# Nanobody substitutions against a CRP-like protein

The target is a CRP-like cAMP-binding protein from Hoyosella, or possibly one domain of it.

Target sequence: MPLRPDDVDALAARIQARSYDFAERIFTGGEASAGVWIVKSGRVELTVGSGKRRVVVQILRGGDVDGDVQHFLGHPMPYSAHALGDATLLFLGVRDFEDLLSRHPTVARRWLQTVAQRVATSQDRIIGLLGCGMVEQVARMLIDEAVDGVVELPQKTLAAMLGVQRQSLNRVLKKFERAGFVRVRYSAVDILNMHGLAAAVTA

Starting nanobody, numbered sequentially along its chain: QVQLQESGGGLVQPGGSLRLSCAASGTSSDRYLQGWYRQAPGKERELVASILEDPFIFYAESVEGRFTISRDNVKNTLYLQMNSLKPEDTAMYYCRDANTNSWGQGTQVTVSS

The predicted pose of the binder on its target:
């Protein structure tokens, strides 16, 4: 069933744009999913645990979606979400989301494809974490997270994404810097030689 | 207030391609639901494609698989790539920002031998 102009107007009226500042909480682990979140702009950090046992599950960026799987399964959110800087998210409540899917099977099919893609991406991340040495893991992360040749994340966050100590990450970053592959800056890593990093991934 | 300007229309043979652009100017803090509409002579204006964010991209059944909507947030420009054009696609094409209910002036697309 095709989307009509009235459906676009109804969707525009039901979507809520919400703005967040650095470190502001978006949702808390353990809560029921209230709806679907779509990152419009900025970055969102998904975390489990605290202190030295804190793990960064994922960094969400523009176009990324969350909350849908937990709603479909009736499961609480398995992680907390915080903004890493100024972020704008779009929110569609559970009732409006279900109404959209039930009225528009074509949208529902595309949604299923998006969930399948996220499963495949998660499997790749698991393979990288379980099947690769530290040097390769860091190289993969830098390539995957770079935007216009820059990874704008602090080393604490990068280490938490890999589940390693910060000093272990720093040793690899220094190795890549000496090789001329990257330049380490405050809260950022510039990629100077993408080919060199890619070679480390294929070792 | 948002001002929208379409471009890229023209005359093309059946099976050809065109790429429409819609440049936005002025300011609105949250522009997130945009679309392309068309109106053929003697017919009502119809939705062609709409974009919120992936996966919220919607197409009219008559254009699915042939047209692709996209957006460049840096350039503040909405695009419609139209492939495998048919005479039935002949219309005035308008871009719209549903959040502000803003419309462009339109650009003519004519598919004819």
């Amino acid at each position: 069933m095709p989307l009509r102009p009235d459906d676009v107007d109804a969707l525009a009226a039901r979507i809520q744009a919400r703005s967040y500042d650095f470190a502001e909480r978006i949702f808390t682990g353990g809560e029921a999913s209230a709806g679907v979140w779509i990152v419009k702009s900025g970055r969102v950090e998904l975390t489990v645990g605290s202190g030295k046992r804190r793990v960064v599950v994922q960094i969400l960026r523009g176009g990324d979606v969350d909350g849908d799987v937990q709603h479909f399964l009736g499961h609480p959110m398995p992680y907390s979400a915080h903004a890493l800087g100024d972020a704008t998210l779009l929110f569609l409540g559970v009732r409006d989301f279900e109404d959209l899917l039930s009225r528009h099977p074509t949208v529902a099919r595309r949604w299923l494809q998006t969930v399948a893609q996220r499963v495949a991406t998660s499997q790749d991340r698991i393979i990288g974490l379980l099947g690769c040495g530290m040097v390769e893991q860091v190289a993969r992360m830098l390539i995957d997270e770079a935007v216009d040749g820059v990874v704008e994340l602090p080393q604490k966050t990068l280490a938490a994404m890999l589940g390693v100590q910060r000093q272990s990450l720093n040793r690899v970053l220094k190795k890549f810097e000496r090789a001329g592959f990257v330049r380490v800056r405050y809260s950022a890593v510039d990629i100077l030689n993408m080919h060199g990093l890619a070679a480390a991934v294929t070792a | 207030q948002v001002q929208l300007q379409e471009s890229g229309g023209g005359l093309v043979q059946p099976g050809g391609s065109l790429r429409l652009s819609c440049a936005a100017s002025g300011t609105s803090s949250d522009r997130y639901l945009q679309g392309w509409y068309r109106q053929a002579p003697g017919k009502e204006r119809e939705l062609v494609a709409s974009i919120l964010e992936d996966p919220f991209i919607f197409y009219a059944e008559s254009v699915e698989g042939r047209f692709t909507i996209s957006r460049d947030n840096v350039k503040n420009t909405l695009y419609l790539q139209m492939n495998s054009l048919k005479p039935e696609d002949t219309a005035m094409y308008y871009c719209r920002d549903a959040n502000t209910n803003s419309w462009g002036q339109g650009t003519q697309v004519t598919v004819s031998s």

Every structure and binding effect described here is predicted by computation, not measured.

## CDR2 and neighboring CDR1

Q: Binder Glu53 forms a salt bridge with target Lys40 and touches Ile38, while binder Phe58 rests against target Leu3, Leu11 and Val107. What do E53Y and F58Y do together?

A: The pair is computed to be unfavorable, so the starting design remains the parent sequence. With no reliable placement for the variant, neither tyrosine can be blamed individually.

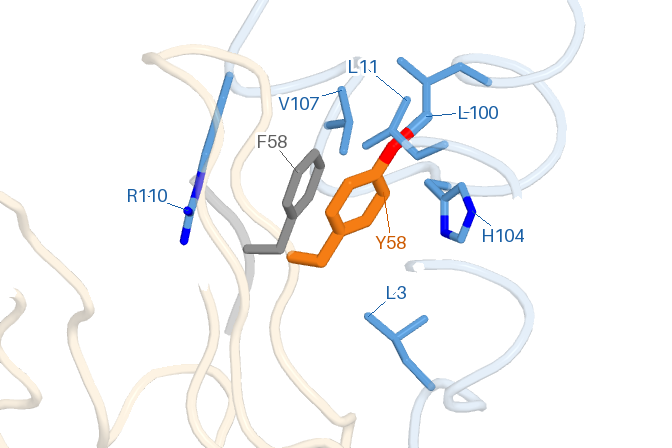
F58Y near target Leu3, Leu11 and Val107, with the old side chain gray, the new one orange and target residues blue. These views use one predicted model apiece and draw its polar contacts as dashes; the text follows the consensus of the predictions, so the two can differ.

Q: Binder Pro55 lies against target Trp111 and Thr114, and binder Phe56 against target Ile38, Leu100 and Trp111. How does a variant with P55G and F56I fare?

A: It is less likely to bind, by the model, and its position is uncertain. Glycine may loosen the loop, and isoleucine may cover this nonpolar patch less well than a ring.

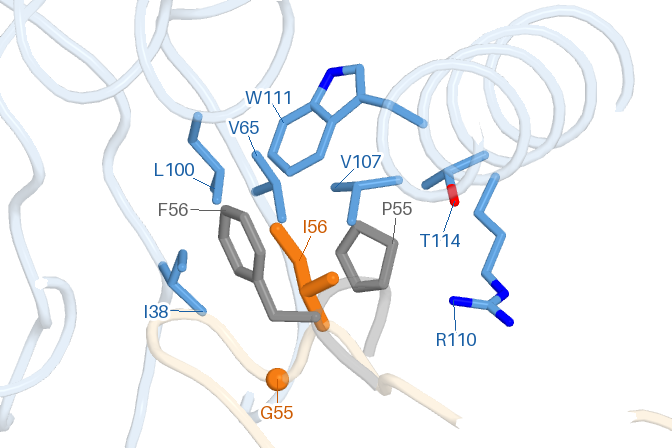
P55G and F56I overlaid on the parent pose, near target Ile38, Leu100 and Trp111.

Q: Binder Arg31 in CDR1 grazes target Lys40, and binder Leu52 in CDR2 contacts target Ile15 and Leu90. What about R31D with L52D?

A: The change is computed to be unfavorable, and no dependable complex emerges. One plausible cost is moving a carboxylate out of water and against hydrophobic side chains at position 52.

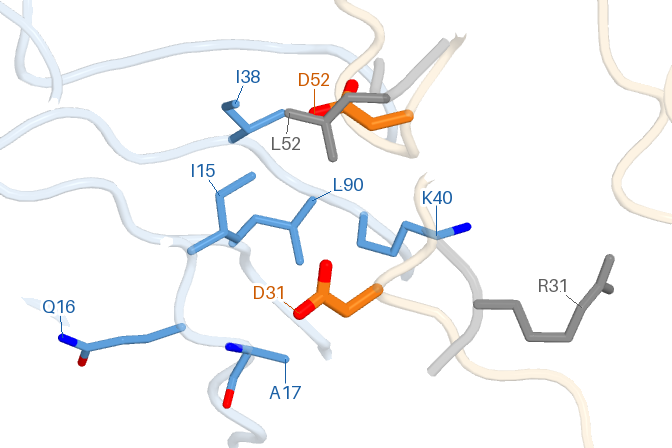
R31D and L52D overlaid on the parent pose, near target Ile15, Lys40 and Leu90.

Q: Binder Asp54 and Tyr59 only brush the target, at Gly63 and Arg110 respectively. What follows from D54K and Y59F?

A: By the model, this variant is more likely to bind, and it becomes the parent sequence. Lys54 still just brushes target Gly63, and Phe59 has no consistent partner, so the contacts do not explain the gain.

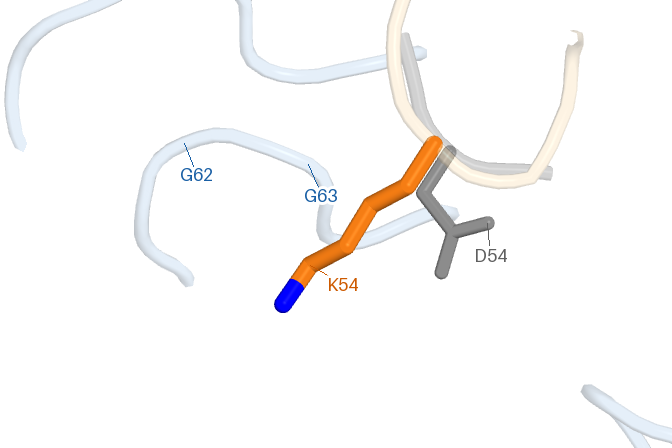
D54K beside target Gly62 and Gly63.

## The surface around target Leu3 and Val8

Q: Binder Leu33 in CDR1 sits against Val8, Leu11 and Ala12 of a target helix, and binder Phe58 now touches target Leu3 and Val107. How do L33K and F58Y fare?

A: Together they are computed to be strongly unfavorable, with no trustworthy pose. Lysine's charge probably suits that nonpolar helix face poorly, although this variant alone cannot separate the two substitutions.

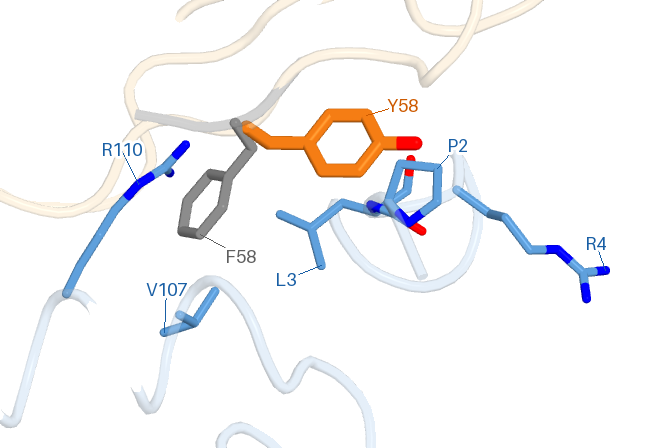
F58Y overlaid on the parent pose, near target Pro2, Leu3 and Val107.

Q: Starting from the same Phe58 contacts with target Leu3 and Val107, what does F58Y do alone?

A: The substitution is computed to be favorable and joins the parent sequence. Tyr58 lies against target Pro2 and Leu3 and hydrogen-bonds to the Leu3 backbone. Tyrosine likely helps by keeping the ring while adding a polar anchor.

This points to L33K as the liability in the previous variant. It also casts suspicion on E53Y in the first, though that had a different parent.

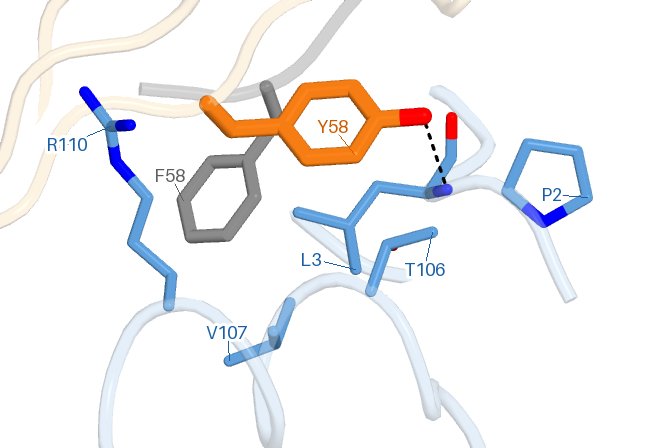
F58Y among target Pro2, Leu3, Thr106, Val107 and Arg110.

## The strand around target Ile38 and Lys40

Q: Binder Leu52 now nestles among target Ile15, Ile38 and Leu90, while binder Phe59 skims target Arg110. What happens with L52F and F59G?

A: The variant is much less likely to bind, by the model, and cannot be placed with confidence. A rigid ring may crowd leucine's niche, or glycine may destabilize the binder's own strand.

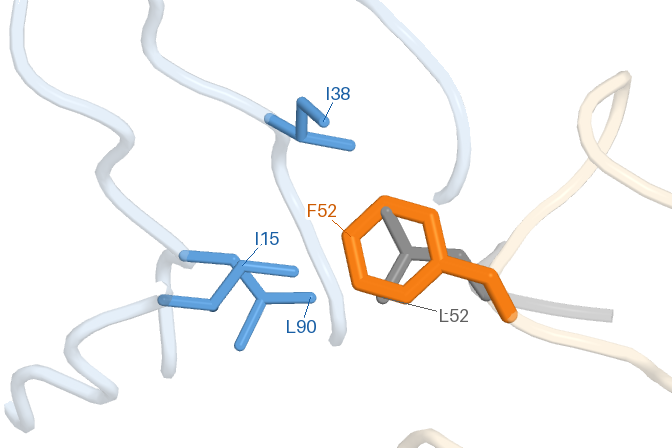
L52F beside target Ile15, Ile38 and Leu90.

Q: In the current parent, binder Glu53 leans on target Ile38 and Lys40, and binder Pro55 on target Gly63. What is the effect of E53H with P55A?

A: It is computed to be strongly favorable, and both substitutions enter the parent sequence. His53 rests on target Lys40 and hydrogen-bonds to its backbone, while Ala55 touches target Ile38 and Gly63. Binder Phe56 trades target Ile38 and Val65 for Val107 and Arg110, and binder Leu52 loses target Leu90.

The loop seems to reseat, perhaps because alanine relaxes proline's constraint while histidine supplies an anchor. Neither can take the credit alone, but the starting design's salt bridge to Lys40 appears dispensable.

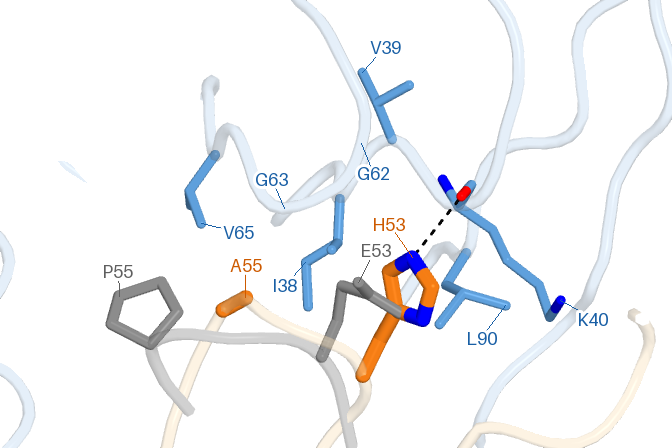
E53H and P55A near target Ile38, Lys40, Gly63 and Val65.

## CDR3 and CDR1

Q: Binder Arg96 in CDR3 forms a salt bridge with target Asp9. What does R96N do?

A: Asparagine here is computed to be unfavorable, so arginine stays. Asn96 keeps no lasting contact with the target, probably because it lacks both the reach and the positive charge to pair with Asp9.

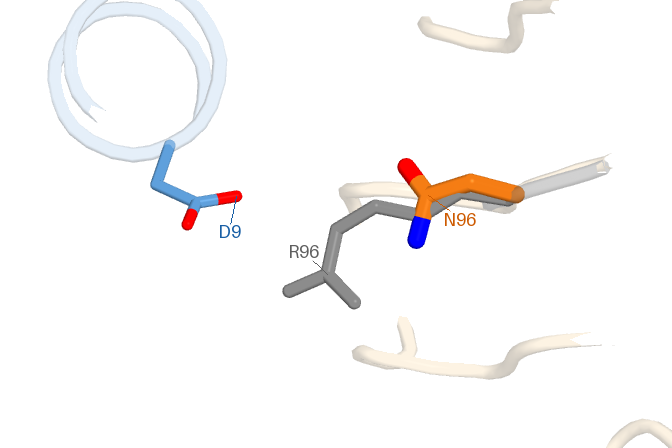
R96N and target Asp9.

Q: In CDR1, binder Ser29 makes a backbone hydrogen bond with target Lys40, which binder Asp30 touches only lightly. How about S29P and D30F?

A: By the model, binding becomes far less likely, and the pose is unresolved. Proline restricts the backbone and may disrupt that bond, though the phenylalanine could also contribute.

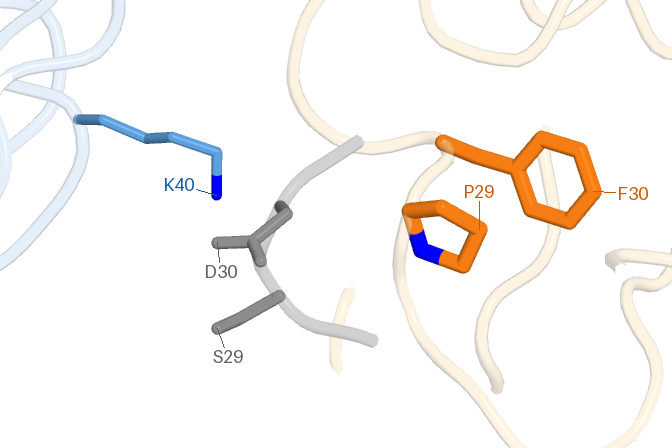
S29P and D30F overlaid on the parent pose, near target Lys40.

Q: Binder Arg31 is in marginal contact with target Lys40, as is binder Asn99 in CDR3 with target Ala12. What comes of R31G and N99W?

A: This combination is computed to be highly unfavorable. Trp99 reaches target Ile15 and binder Asp30 settles against target Lys40, but Gly31 has no steady partner. Binder Tyr32 loses Ile15, and the bond from binder Ser29 to Lys40 disappears. Tryptophan may displace Tyr32, or glycine may unsettle CDR1.

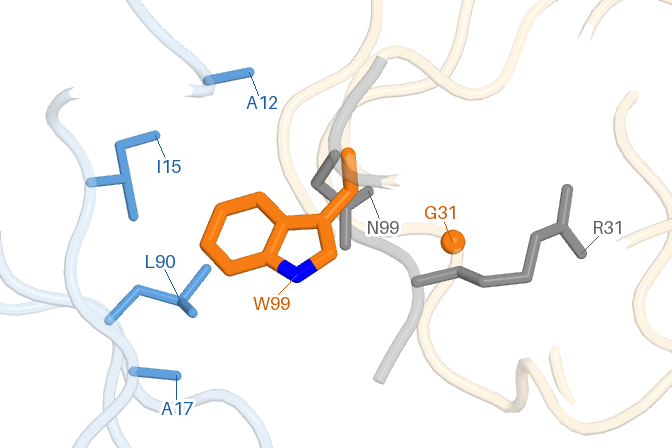
R31G and N99W, with target Ala12, Ile15, Ala17 and Leu90.

Q: With binder Ser29 bonded to target Lys40 and binder Asn99 just reaching target Ala12, what do S29P and N99L do?

A: The variant is far less likely to bind, by the model. Leu99 makes fuller contact with target Ala12 and binder Glu61 meets target Thr106, but Pro29 no longer holds the target. Losing the Ser29 bond is a shared feature with the previous variant, which suggests it matters, though no single substitution tests this.

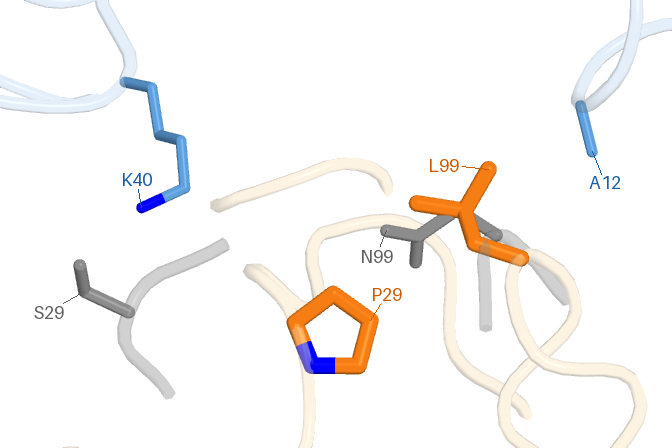
S29P and N99L, with target Ala12 and Lys40.

## CDR2 across the target's helix and strands

Q: Binder Ala55 fits against target Ile38 and Gly63. Binder Tyr58 bonds to the target Leu3 backbone and now contacts Leu3, Thr106 and Val107. What is the result of A55K and Y58I?

A: The result is computed to be very unfavorable, without a reliable pose. Isoleucine lacks tyrosine's ring and hydroxyl, and lysine may be too long for alanine's place.

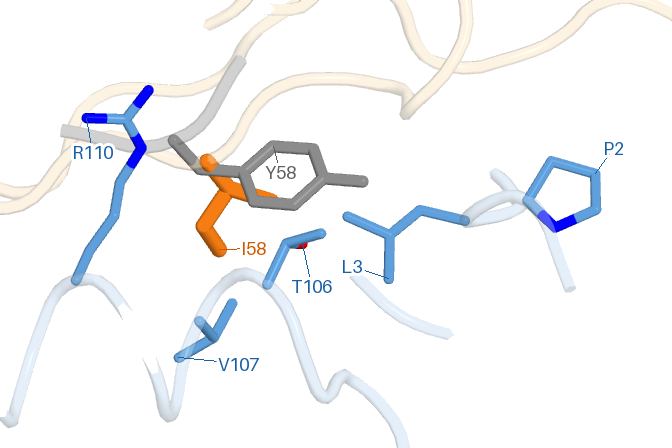
Y58I near target Pro2, Leu3, Thr106 and Val107.

Q: Binder Phe56 lies along target Val107, Arg110 and Trp111, while Tyr58 holds target Leu3, Thr106 and Val107. What about F56A with Y58N?

A: Binding is much less likely, by the model, and the placement is uncertain. Removing both rings probably strips away much of the surface covering this helix, and asparagine may be too short to reach the Leu3 backbone.

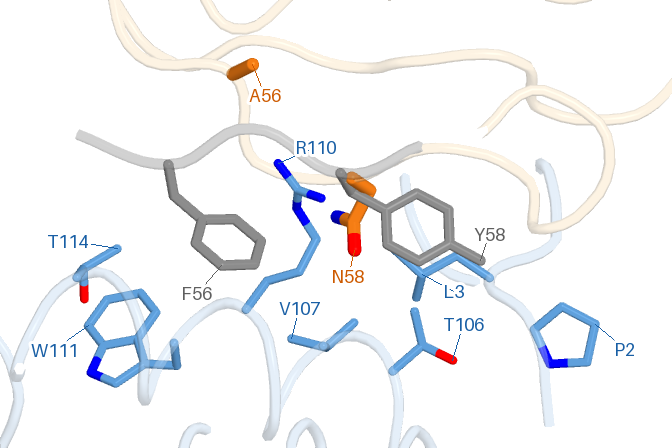
F56A and Y58N overlaid on the parent pose, near target Leu3, Val107, Arg110 and Trp111.

Q: Take binder Ala55 again, on target Ile38 and Gly63, and Tyr58, anchored at target Leu3. How do A55I and Y58I fare?

A: They are computed to be strongly unfavorable, and no convincing complex forms. Position 55 is uncharged here, so lysine's charge is not needed for such a loss. The shared Y58I, extra bulk at 55, or both could be responsible.

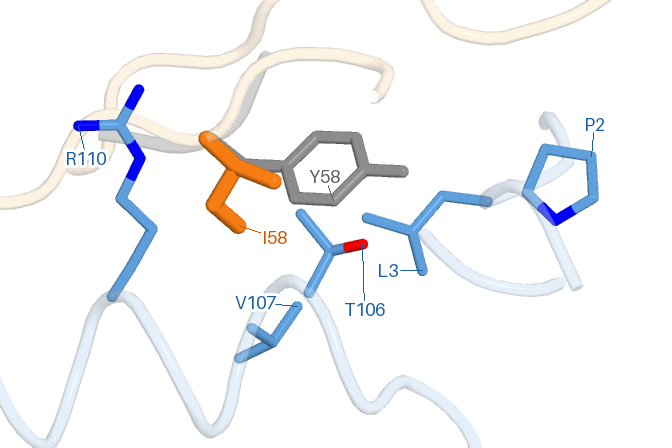
Y58I with target Leu3, Thr106, Val107 and Arg110.

Q: Binder Ser29 has its backbone bond to target Lys40, and binder Leu52 touches target Ile15 and Ile38. What do S29H and L52R do?

A: The model makes this variant far less likely to bind and finds no secure pose. Arginine brings charge and bulk to a hydrophobic niche, a plausible cost, although histidine may also disturb CDR1.

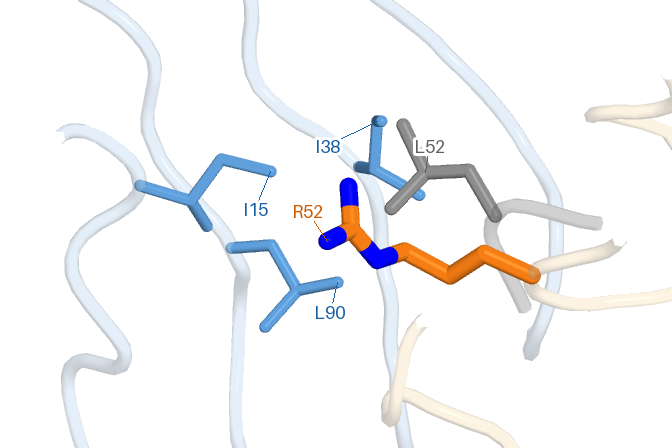
L52R overlaid on the parent pose, near target Ile15, Ile38 and Leu90.

## What this target wants from a binder

The best design carries E53H, D54K, P55A, F58Y and Y59F. By the model, it is far more likely to bind than the starting nanobody, and its interface is predicted with confidence.

Final sequence: QVQLQESGGGLVQPGGSLRLSCAASGTSSDRYLQGWYRQAPGKERELVASILHKAFIYFAESVEGRFTISRDNVKNTLYLQMNSLKPEDTAMYYCRDANTNSWGQGTQVTVSS

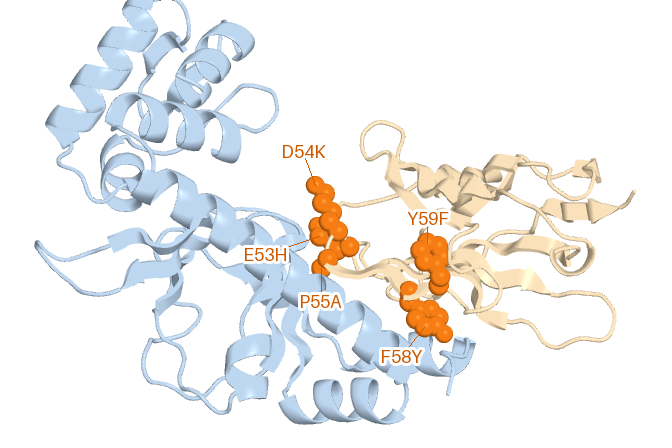
The whole final complex, with the target pale blue, the binder pale orange and side chains that differ from the start as orange spheres.

The predictions favor nonpolar side chains over the target's hydrophobic surface. Binder Leu33 covers target Val8, Leu11 and Ala12, and binder Leu52 meets target Ile15 and Ile38. Binder Tyr32 rests on target Ile15, Lys40 and Leu90, while framework Tyr37 and Leu47 cover target Leu3, Pro5 and Val8.

In CDR2, they favor histidine at 53 paired with a small alanine at 55, and aromatic rings at 56 and 58 against the helix bearing target Val107. Tyrosine is preferred at 58, where it can bond to the target Leu3 backbone.

Polar anchors complete the modelled interface. Binder Ser29 and His53 hydrogen-bond with target Lys40, the binder Ile57 backbone and Glu64 engage target Arg110, and binder Arg96 pairs with target Asp9.

The predictions argue against charge at binder position 33 and a short neutral residue at 96. More tentatively, since these changes came in pairs, they disfavor charge or bulk at 52, large residues at 55, losing the rings at 56 and 58, and adding hydrophobic contact at 99 while disturbing CDR1.